# Shaping a minibinder for a YbaK-family protein

The target is a YbaK/aminoacyl-tRNA synthetase-associated domain-containing protein. Its site combines largely hydrophobic strands with loops and helical turns bearing charged residues. The binder is a 79-residue helical minibinder.

Target sequence: MKKEEFAALNFIGKVFLPGQIDENKSYGQQVQETENDPVFKKFIERNGLSNQRASLVVFAPETFMFWYGVVTDKKINQLPKQLNHFNLPASEVAEIETNNMNLSFFGQPLNFVIPTFLDKLAQSDVVFHENPGDSKNPYLLTTLNLSTKKLAQILYLDASVQK

Starting binder: SEDDENLTPEQKNAKKILRKMLERFKRLYKKAKDPEERLQVISLFLQMGITYHKAVFGDEDKEFLKELLEEFLEFVKSQ

Co-folded model of the target and the binder:
């Protein structure tokens, strides 16, 4: 685990709502749909982003959004209408890296993945909101480099609860 | 209203959630320590509200989205 400063980032992909989650609390079908989407495939190829994948959970008081796609600090000038864009702010984050991972990670149950990650952060004395939706920065970002197979799970931190 | 009669259960629930988001973001705005944090709260509200609305309504019911955004703007002006 390490704390670090992230510059602002652009997340581009597809967004999915809680009603679309499957009975195993996974978005695996939606991940597969995105991977098979020719608009997404063409976009990431054109922009040199094919060697990564990412997911983003954005928490809110009564809901959340699950995003799947790519994340970049590049300026994106022509976003296809079929894709969604989220601007992630510059922020301090807490990060855990894992080796030897692959795309199957994004199909794992969120009710296992999220609590497991947060429990590891709590063991490291990272301060964060008990309810993620109360944070000014309610983002859980996961990135996978397909060449190195390195996965990063990243919690954005709320400066107001830091010391 | 007549608009409510044409909405799916998902769309009715989404309007309720968007209004709860609005009230939550008003509270976050008031708690923000300085102008930079206030701008970040505005940005987050705009991004979440617009994205969530588009995911449920597509390009429909932009009038509700407009009302939601205008209410937040009026709140900000009153602070």
């Amino acid at each position: 685990m390490k704390k670090e400063e992230f510059a602002a980032l652009n997340f581009i992909g597809k967004v999915f709502l809680p009603g679309q989650i499957d009975e195993n609390k996974s978005y695996g079908q939606q991940v597969q749909e995105t991977e098979n989407d020719p608009v997404f495939k063409k976009f990431i190829e054109r922009n040199g982003l094919s060697n990564q994948r990412a997911s983003l959970v954005v928490f809110a008081p009564e809901t959340f959004m699950f995003w799947y796609g790519v994340v970049t600090d590049k300026k994106i000038n022509q976003l296809p209408k079929q894709l969604n864009h989220f601007n992630l702010p510059a922020s301090e984050v807490a990060e855990i890296e894992t080796n030897n991972m692959n795309l199957s990670f994004f199909g794992q149950p969120l009710n296992f993945v999220i609590p497991t990650f947060l429990d590891k952060l709590a063991q490291s004395d990272v301060v964060f909101h008990e309810n993620p939706g109360d944070s000014k920065n309610p983002y859980l970002l996961t990135t996978l480099n397909l060449s190195t197979k390195k996965l990063a799970q990243i919690l954005y931190l709320d400066a107001s609860v830091q010391k | 209203s007549e608009d409510d009669e044409n909405l799916t259960p998902e769309q009715k629930n989404a309007k309720k959630i968007l209004r709860k988001m609005l009230e939550r973001f008003k509270r976050l705005y008031k708690k923000a320590k300085d102008p930079e944090e206030r701008l970040q709260v505005i940005s987050l509200f705009l991004q979440m509200g617009i994205t969530y609305h588009k995911a449920v309504f597509g390009d429909e019911d932009k009038e509700f989205l407009k009302e939601l955004l205008e209410e937040f703007l009026e709140f900000v002006k009153s602070q």

Every structure and binding verdict here comes from computation, with no experiment behind it. Each candidate alters the working design, the best binder so far.

## Leu28Val

Binder Leu28, in helix 2, grazes target Asp134 and Ser135. What happens to predicted affinity when Leu28Val is introduced?

Prediction: Affinity holds steady, and leucine stays. Valine only brushes target Lys136, apparently trading one marginal contact for another.

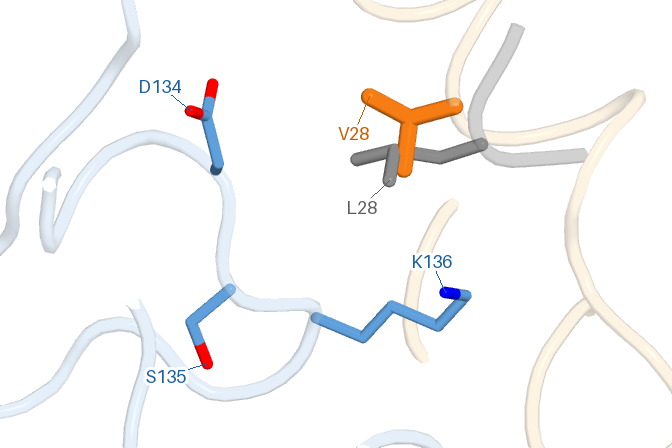
Leu28Val beside target Asp134, Ser135 and Lys136, with the old side chain gray, the new orange and target residues blue. Only one of the repeated predictions is pictured each time, with dashes for its possible hydrogen bonds; the text counts only contacts that most of the models share.

## Ala55Tyr

Binder Ala55, in helix 3, rests against target Leu17. Is Ala55Tyr expected to give the target a stronger partner?

Prediction: No, a weaker one, so alanine stays. Tyrosine reaches target Val15, Leu17 and Gln20, but binder Glu37 now lies near target Asp158. The ring's bulk or that charge repulsion may be responsible.

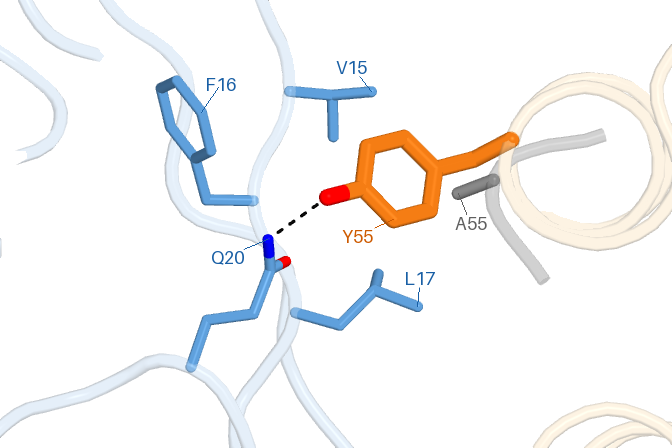
Ala55Tyr with target Val15, Leu17 and Gln20.

## Leu28Phe

Binder Leu28 still only skims target Asp134 and Ser135. Is modelled binding lower or higher after Leu28Phe?

Prediction: Higher, and the change is kept. Phenylalanine lies against target Asp134, Ser135 and Lys136, although binder Tyr52 leaves target Thr63. The ring probably spans a gap that leucine and valine cannot.

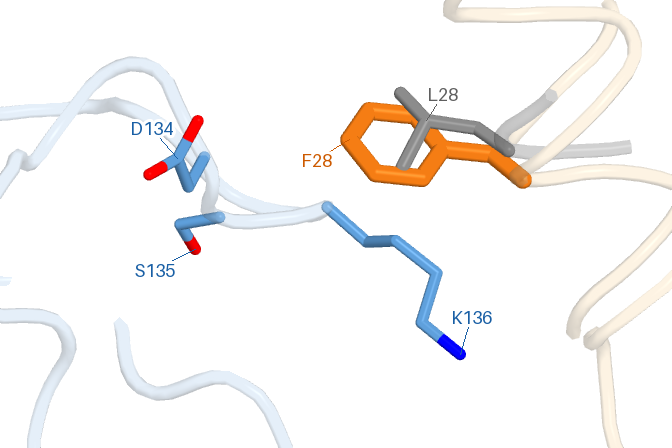
Leu28Phe with target Asp134, Ser135 and Lys136.

## Lys20Asp and Lys33Tyr

Binder Lys20, in helix 2, forms a salt bridge with target Glu62; the binder's loop residue Lys33 has no lasting contact. What do Lys20Asp and Lys33Tyr do to computed affinity?

Prediction: Affinity falls sharply, and both are discarded. Asp20 scarcely reaches Glu62, and Tyr33 finds no partner. Replacing attraction with repulsion is the likely cause, though neither change is tested alone.

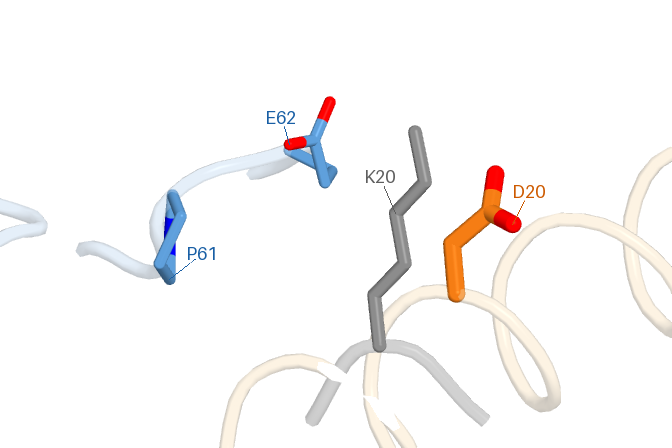
Lys20Asp with target Pro61 and Glu62.

## Lys12Arg

Binder Lys12, in helix 2, does not engage the target. Does Lys12Arg make a stronger predicted partner?

Prediction: No, an equivalent one, so lysine stays. Arginine preserves the charge and likewise remains outside the interface.

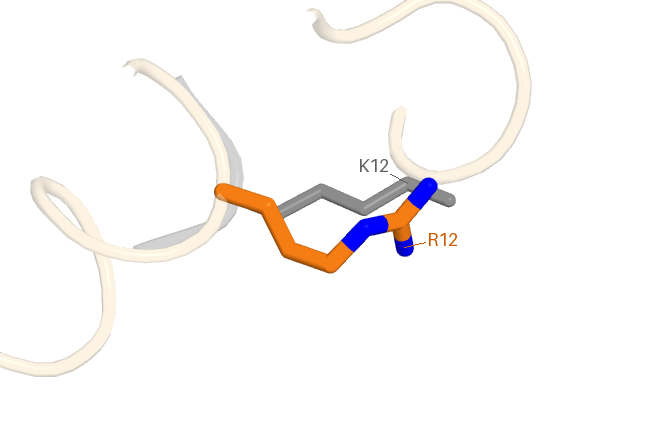
Lys12Arg, with no target residue near enough to draw.

## Gln47Arg and Tyr52Thr

In helix 3, binder Gln47 meets target Phe86 and Asn87, hydrogen-bonding to the latter's backbone, while binder Tyr52 touches target Leu17. Is computed binding lower or higher after Gln47Arg and Tyr52Thr?

Prediction: Far lower, and both are dropped. The binder cannot be placed reliably, so its new contacts are unknown. Losing the hydrogen bond, the aromatic packing or both could explain this.

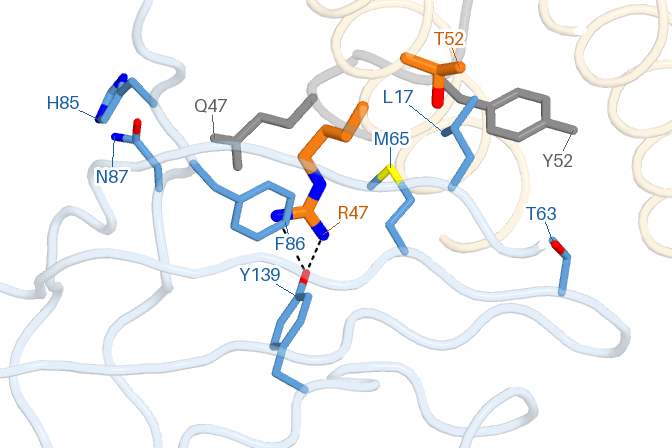
Gln47Arg and Tyr52Thr with target Leu17, Phe86 and Asn87.

## Leu44Phe

Binder Leu44, in helix 3, nestles against target Pro138 and Tyr139. How does predicted affinity respond to Leu44Phe?

Prediction: It falls, so leucine stays. Phenylalanine keeps both contacts and adds target Val58, but binder Lys20 loses its salt bridge to target Glu62. The larger ring may nudge the helices out of place.

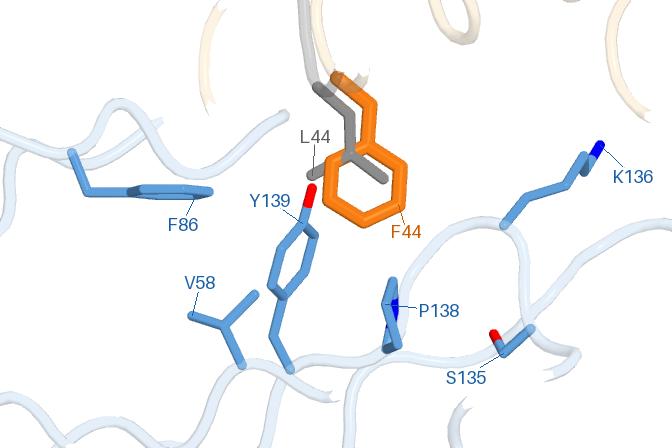
Leu44Phe with target Val58, Pro138 and Tyr139.

## Lys16Arg and Ala55Leu

Binder Lys16, in helix 2, has no stable contact, and binder Ala55 touches target Leu17. Are Lys16Arg and Ala55Leu expected to make a stronger partner?

Prediction: Yes, a stronger one, and both are kept. Arg16 forms a salt bridge with target Glu62, while Leu55 covers target Val15 and Leu17. The added charge pair, the wider hydrophobic contact or both may help.

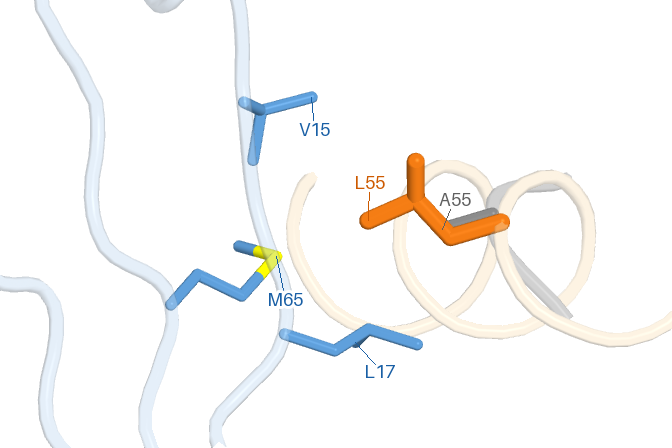
Ala55Leu with target Val15, Leu17 and Met65.

## Val76Ala

Binder Val76, in helix 4, lies outside the interface. Is modelled binding lower or higher after Val76Ala?

Prediction: Neither; essentially the same. Alanine also stays clear of the target, and valine is retained.

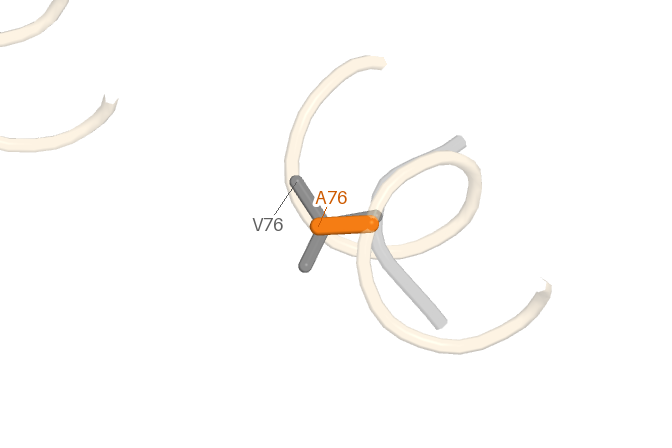
Val76Ala, with no target residue in drawing range.

## Phe28Gln and Gln47Ser

Binder Phe28 covers target Asp134 through Lys136, and binder Gln47 holds target Phe86 and Asn87. What happens to computed affinity with Phe28Gln and Gln47Ser?

Prediction: It falls steeply, and neither is kept. Gln28 merely brushes target Gly133 and Ser135. Ser47 retains Phe86 but loses the backbone hydrogen bond, and binder Gln40 leaves target Pro89. Loosening two patches together probably explains the drop.

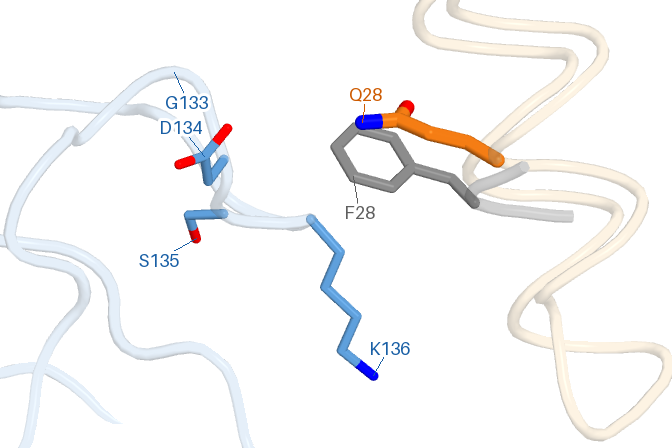
Phe28Gln with target Gly133 through Lys136.

## Gln40Asn

Binder Gln40, in helix 3, leans on target Pro89. Does Gln40Asn give a stronger predicted partner than the working design?

Prediction: Yes, a stronger one, and it carries forward. The shorter asparagine only grazes Pro89, so the contacts do not explain the gain.

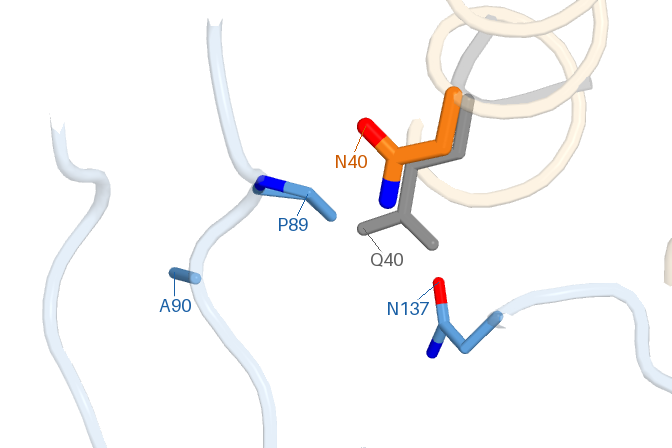
Gln40Asn with target Pro89, Ala90 and Asn137.

## Phe25Gln and Met48Thr

Binder Phe25, in helix 2, has no persistent contact; binder Met48, in helix 3, touches target Val58, Phe59, Ala60 and Met65. Is computed binding lower or higher after Phe25Gln and Met48Thr?

Prediction: Higher, and both join the working design. Thr48 sits against target Met65 and Phe86. Binder Lys20 gains target Pro61, binder Met21 gains target Ala60, and binder Arg24 trades its salt bridge with target Asp134 for a hydrogen bond to target Phe59's backbone. Binder Tyr52 loses a regained contact with target Thr63. A smaller residue 48 may let helix 2 settle closer, though Gln25, still without contacts, could contribute indirectly.

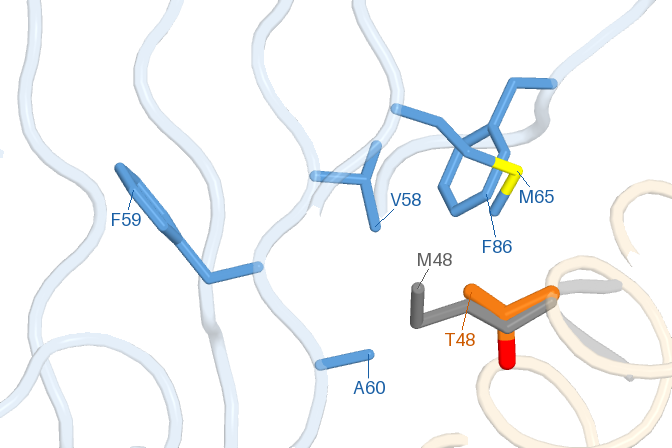
Met48Thr with target Val58, Phe59, Ala60, Met65 and Phe86.

## Leu55Val

Binder Leu55 now touches target Val15, Leu17 and Met65. What does Leu55Val do to predicted affinity?

Prediction: Affinity holds steady, and leucine stays. Valine reaches only Leu17 and binder Tyr52 loses target Met65, but binder Thr51 gains target Trp67, perhaps compensating.

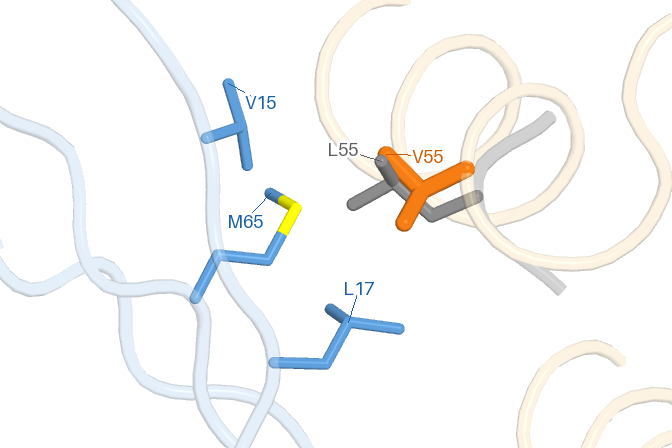
Leu55Val with target Val15, Leu17 and Met65.

## Arg16Lys and Gln47His

Binder Arg16 pairs with target Glu62, and binder Gln47 bonds to target Asn87's backbone. Are Arg16Lys and Gln47His expected to make a stronger partner?

Prediction: No, a weaker one, so neither is kept. Lys16 loses the salt bridge. His47 preserves glutamine's contacts and adds a hydrogen bond to target His85's backbone, while binder Glu37 pairs with target Lys136. The lost bridge may outweigh these gains, or histidine may fit less comfortably.

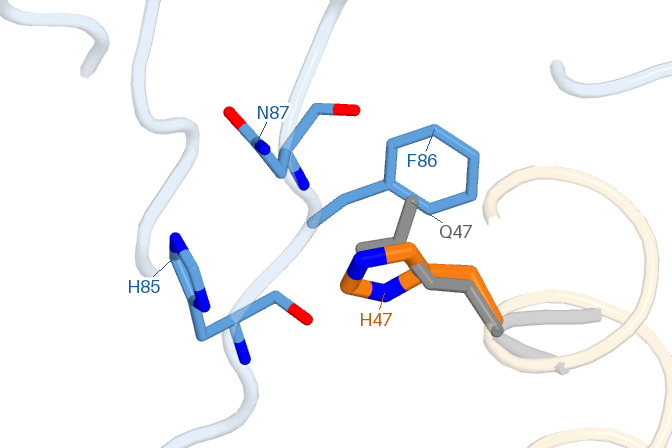
Gln47His with target His85, Phe86 and Asn87.

## Glu2Leu and Glu74Asp

Binder Glu2, in helix 1, and Glu74, in helix 4, sit outside the interface. Is modelled binding lower or higher after Glu2Leu and Glu74Asp?

Prediction: Essentially the same. Neither replacement engages the target, and the working design stands.

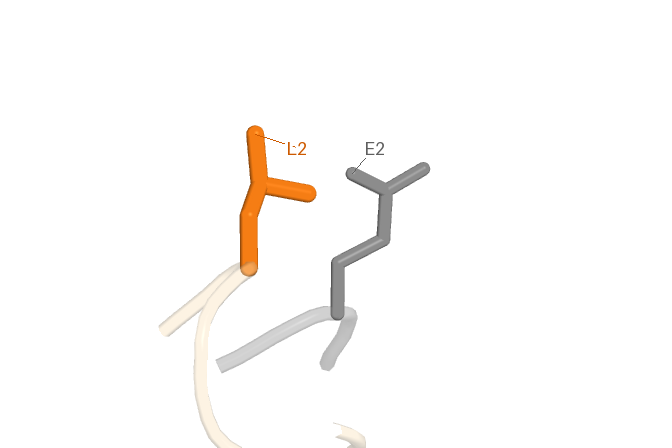
Glu2Leu, with the old binder overlaid on the new pose and no target residue nearby.

## Arg16Lys and Arg24Phe

Binder Arg16 bridges to target Glu62. Binder Arg24, also in helix 2, touches target Pro61 and hydrogen-bonds to the backbones of target Phe59 and Gly133. What happens to computed affinity with Arg16Lys and Arg24Phe?

Prediction: It falls sharply, and both are discarded. No trustworthy pose emerges. Phenylalanine's side chain cannot donate hydrogen bonds, which plausibly adds to any cost of shortening residue 16.

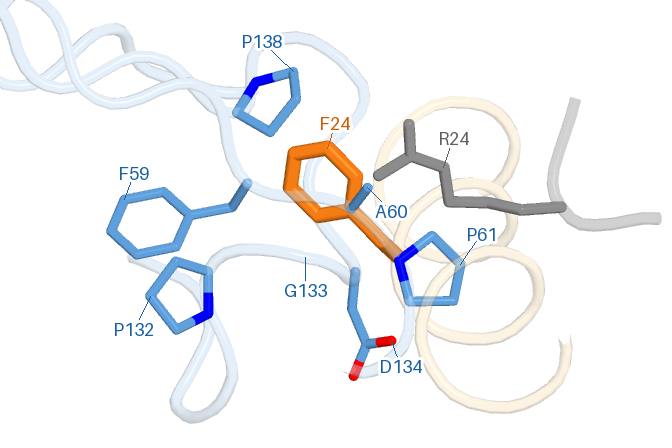
Arg24Phe overlaid on the working design's pose, with target Phe59, Pro61 and Gly133.

## Arg24Asp

Binder Arg24 still links the backbones of target Phe59 and Gly133. Does Arg24Asp alone give a stronger predicted partner?

Prediction: No, a much weaker one, so arginine stays. The binder shifts, placing Asp24 against target Leu17; binder Lys20 loses its packing with target Glu62, and binder Thr48 leaves target Phe86. A short acid probably cannot replace a long hydrogen-bond donor that anchors the pose.

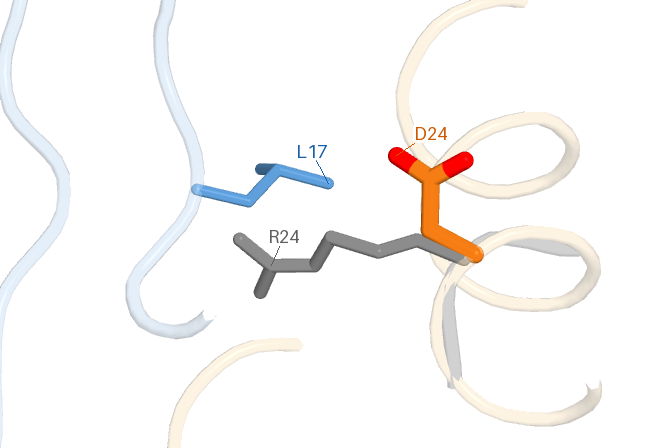
Arg24Asp with target Leu17, the old binder overlaid on the new pose.

## The resulting design

The best design carries Lys16Arg, Phe25Gln, Leu28Phe, Gln40Asn, Met48Thr and Ala55Leu. It is predicted to bind far better than the start, with a confidently modelled interface.

Final binder: SEDDENLTPEQKNAKRILRKMLERQKRFYKKAKDPEERLNVISLFLQTGITYHKLVFGDEDKEFLKELLEEFLEFVKSQ

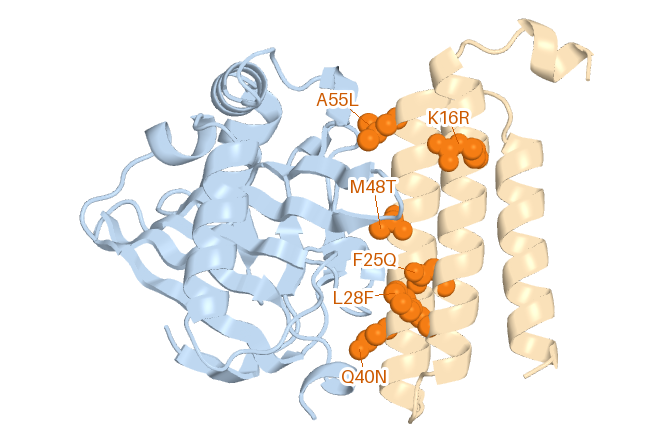
The final complex, with the target pale blue, the binder pale orange and changed side chains as orange spheres.

## What does this target want from a binder?

The predictions favor an interface carried by binder helices 2 and 3. On helix 2, they favor Arg24 donating hydrogen bonds to the target backbone, positive Arg16 and Lys20 beside target Glu62, and aromatic Phe28 across target Asp134 through Lys136.

On helix 3, they favor Leu44 against target Pro138 and Tyr139, Gln47 reaching target Asn87's backbone, and leucine or valine at 55. Binder Thr51 and Tyr52 help cover the hydrophobic patch of target Val15, Leu17 and Met65. Binder Asn40 is preferred for unclear reasons, and compact Thr48 is favored together with Gln25. Evidence for binder positions 16, 20, 25, 47, 48 and 52 comes only from paired changes.

The predictions discourage an acid at binder position 24, and probably at 20, along with aromatic bulk at 44 or 55, where extra contacts accompany weaker modelled binding. The changes tried at positions 2, 12, 74 and 76 make little predicted difference.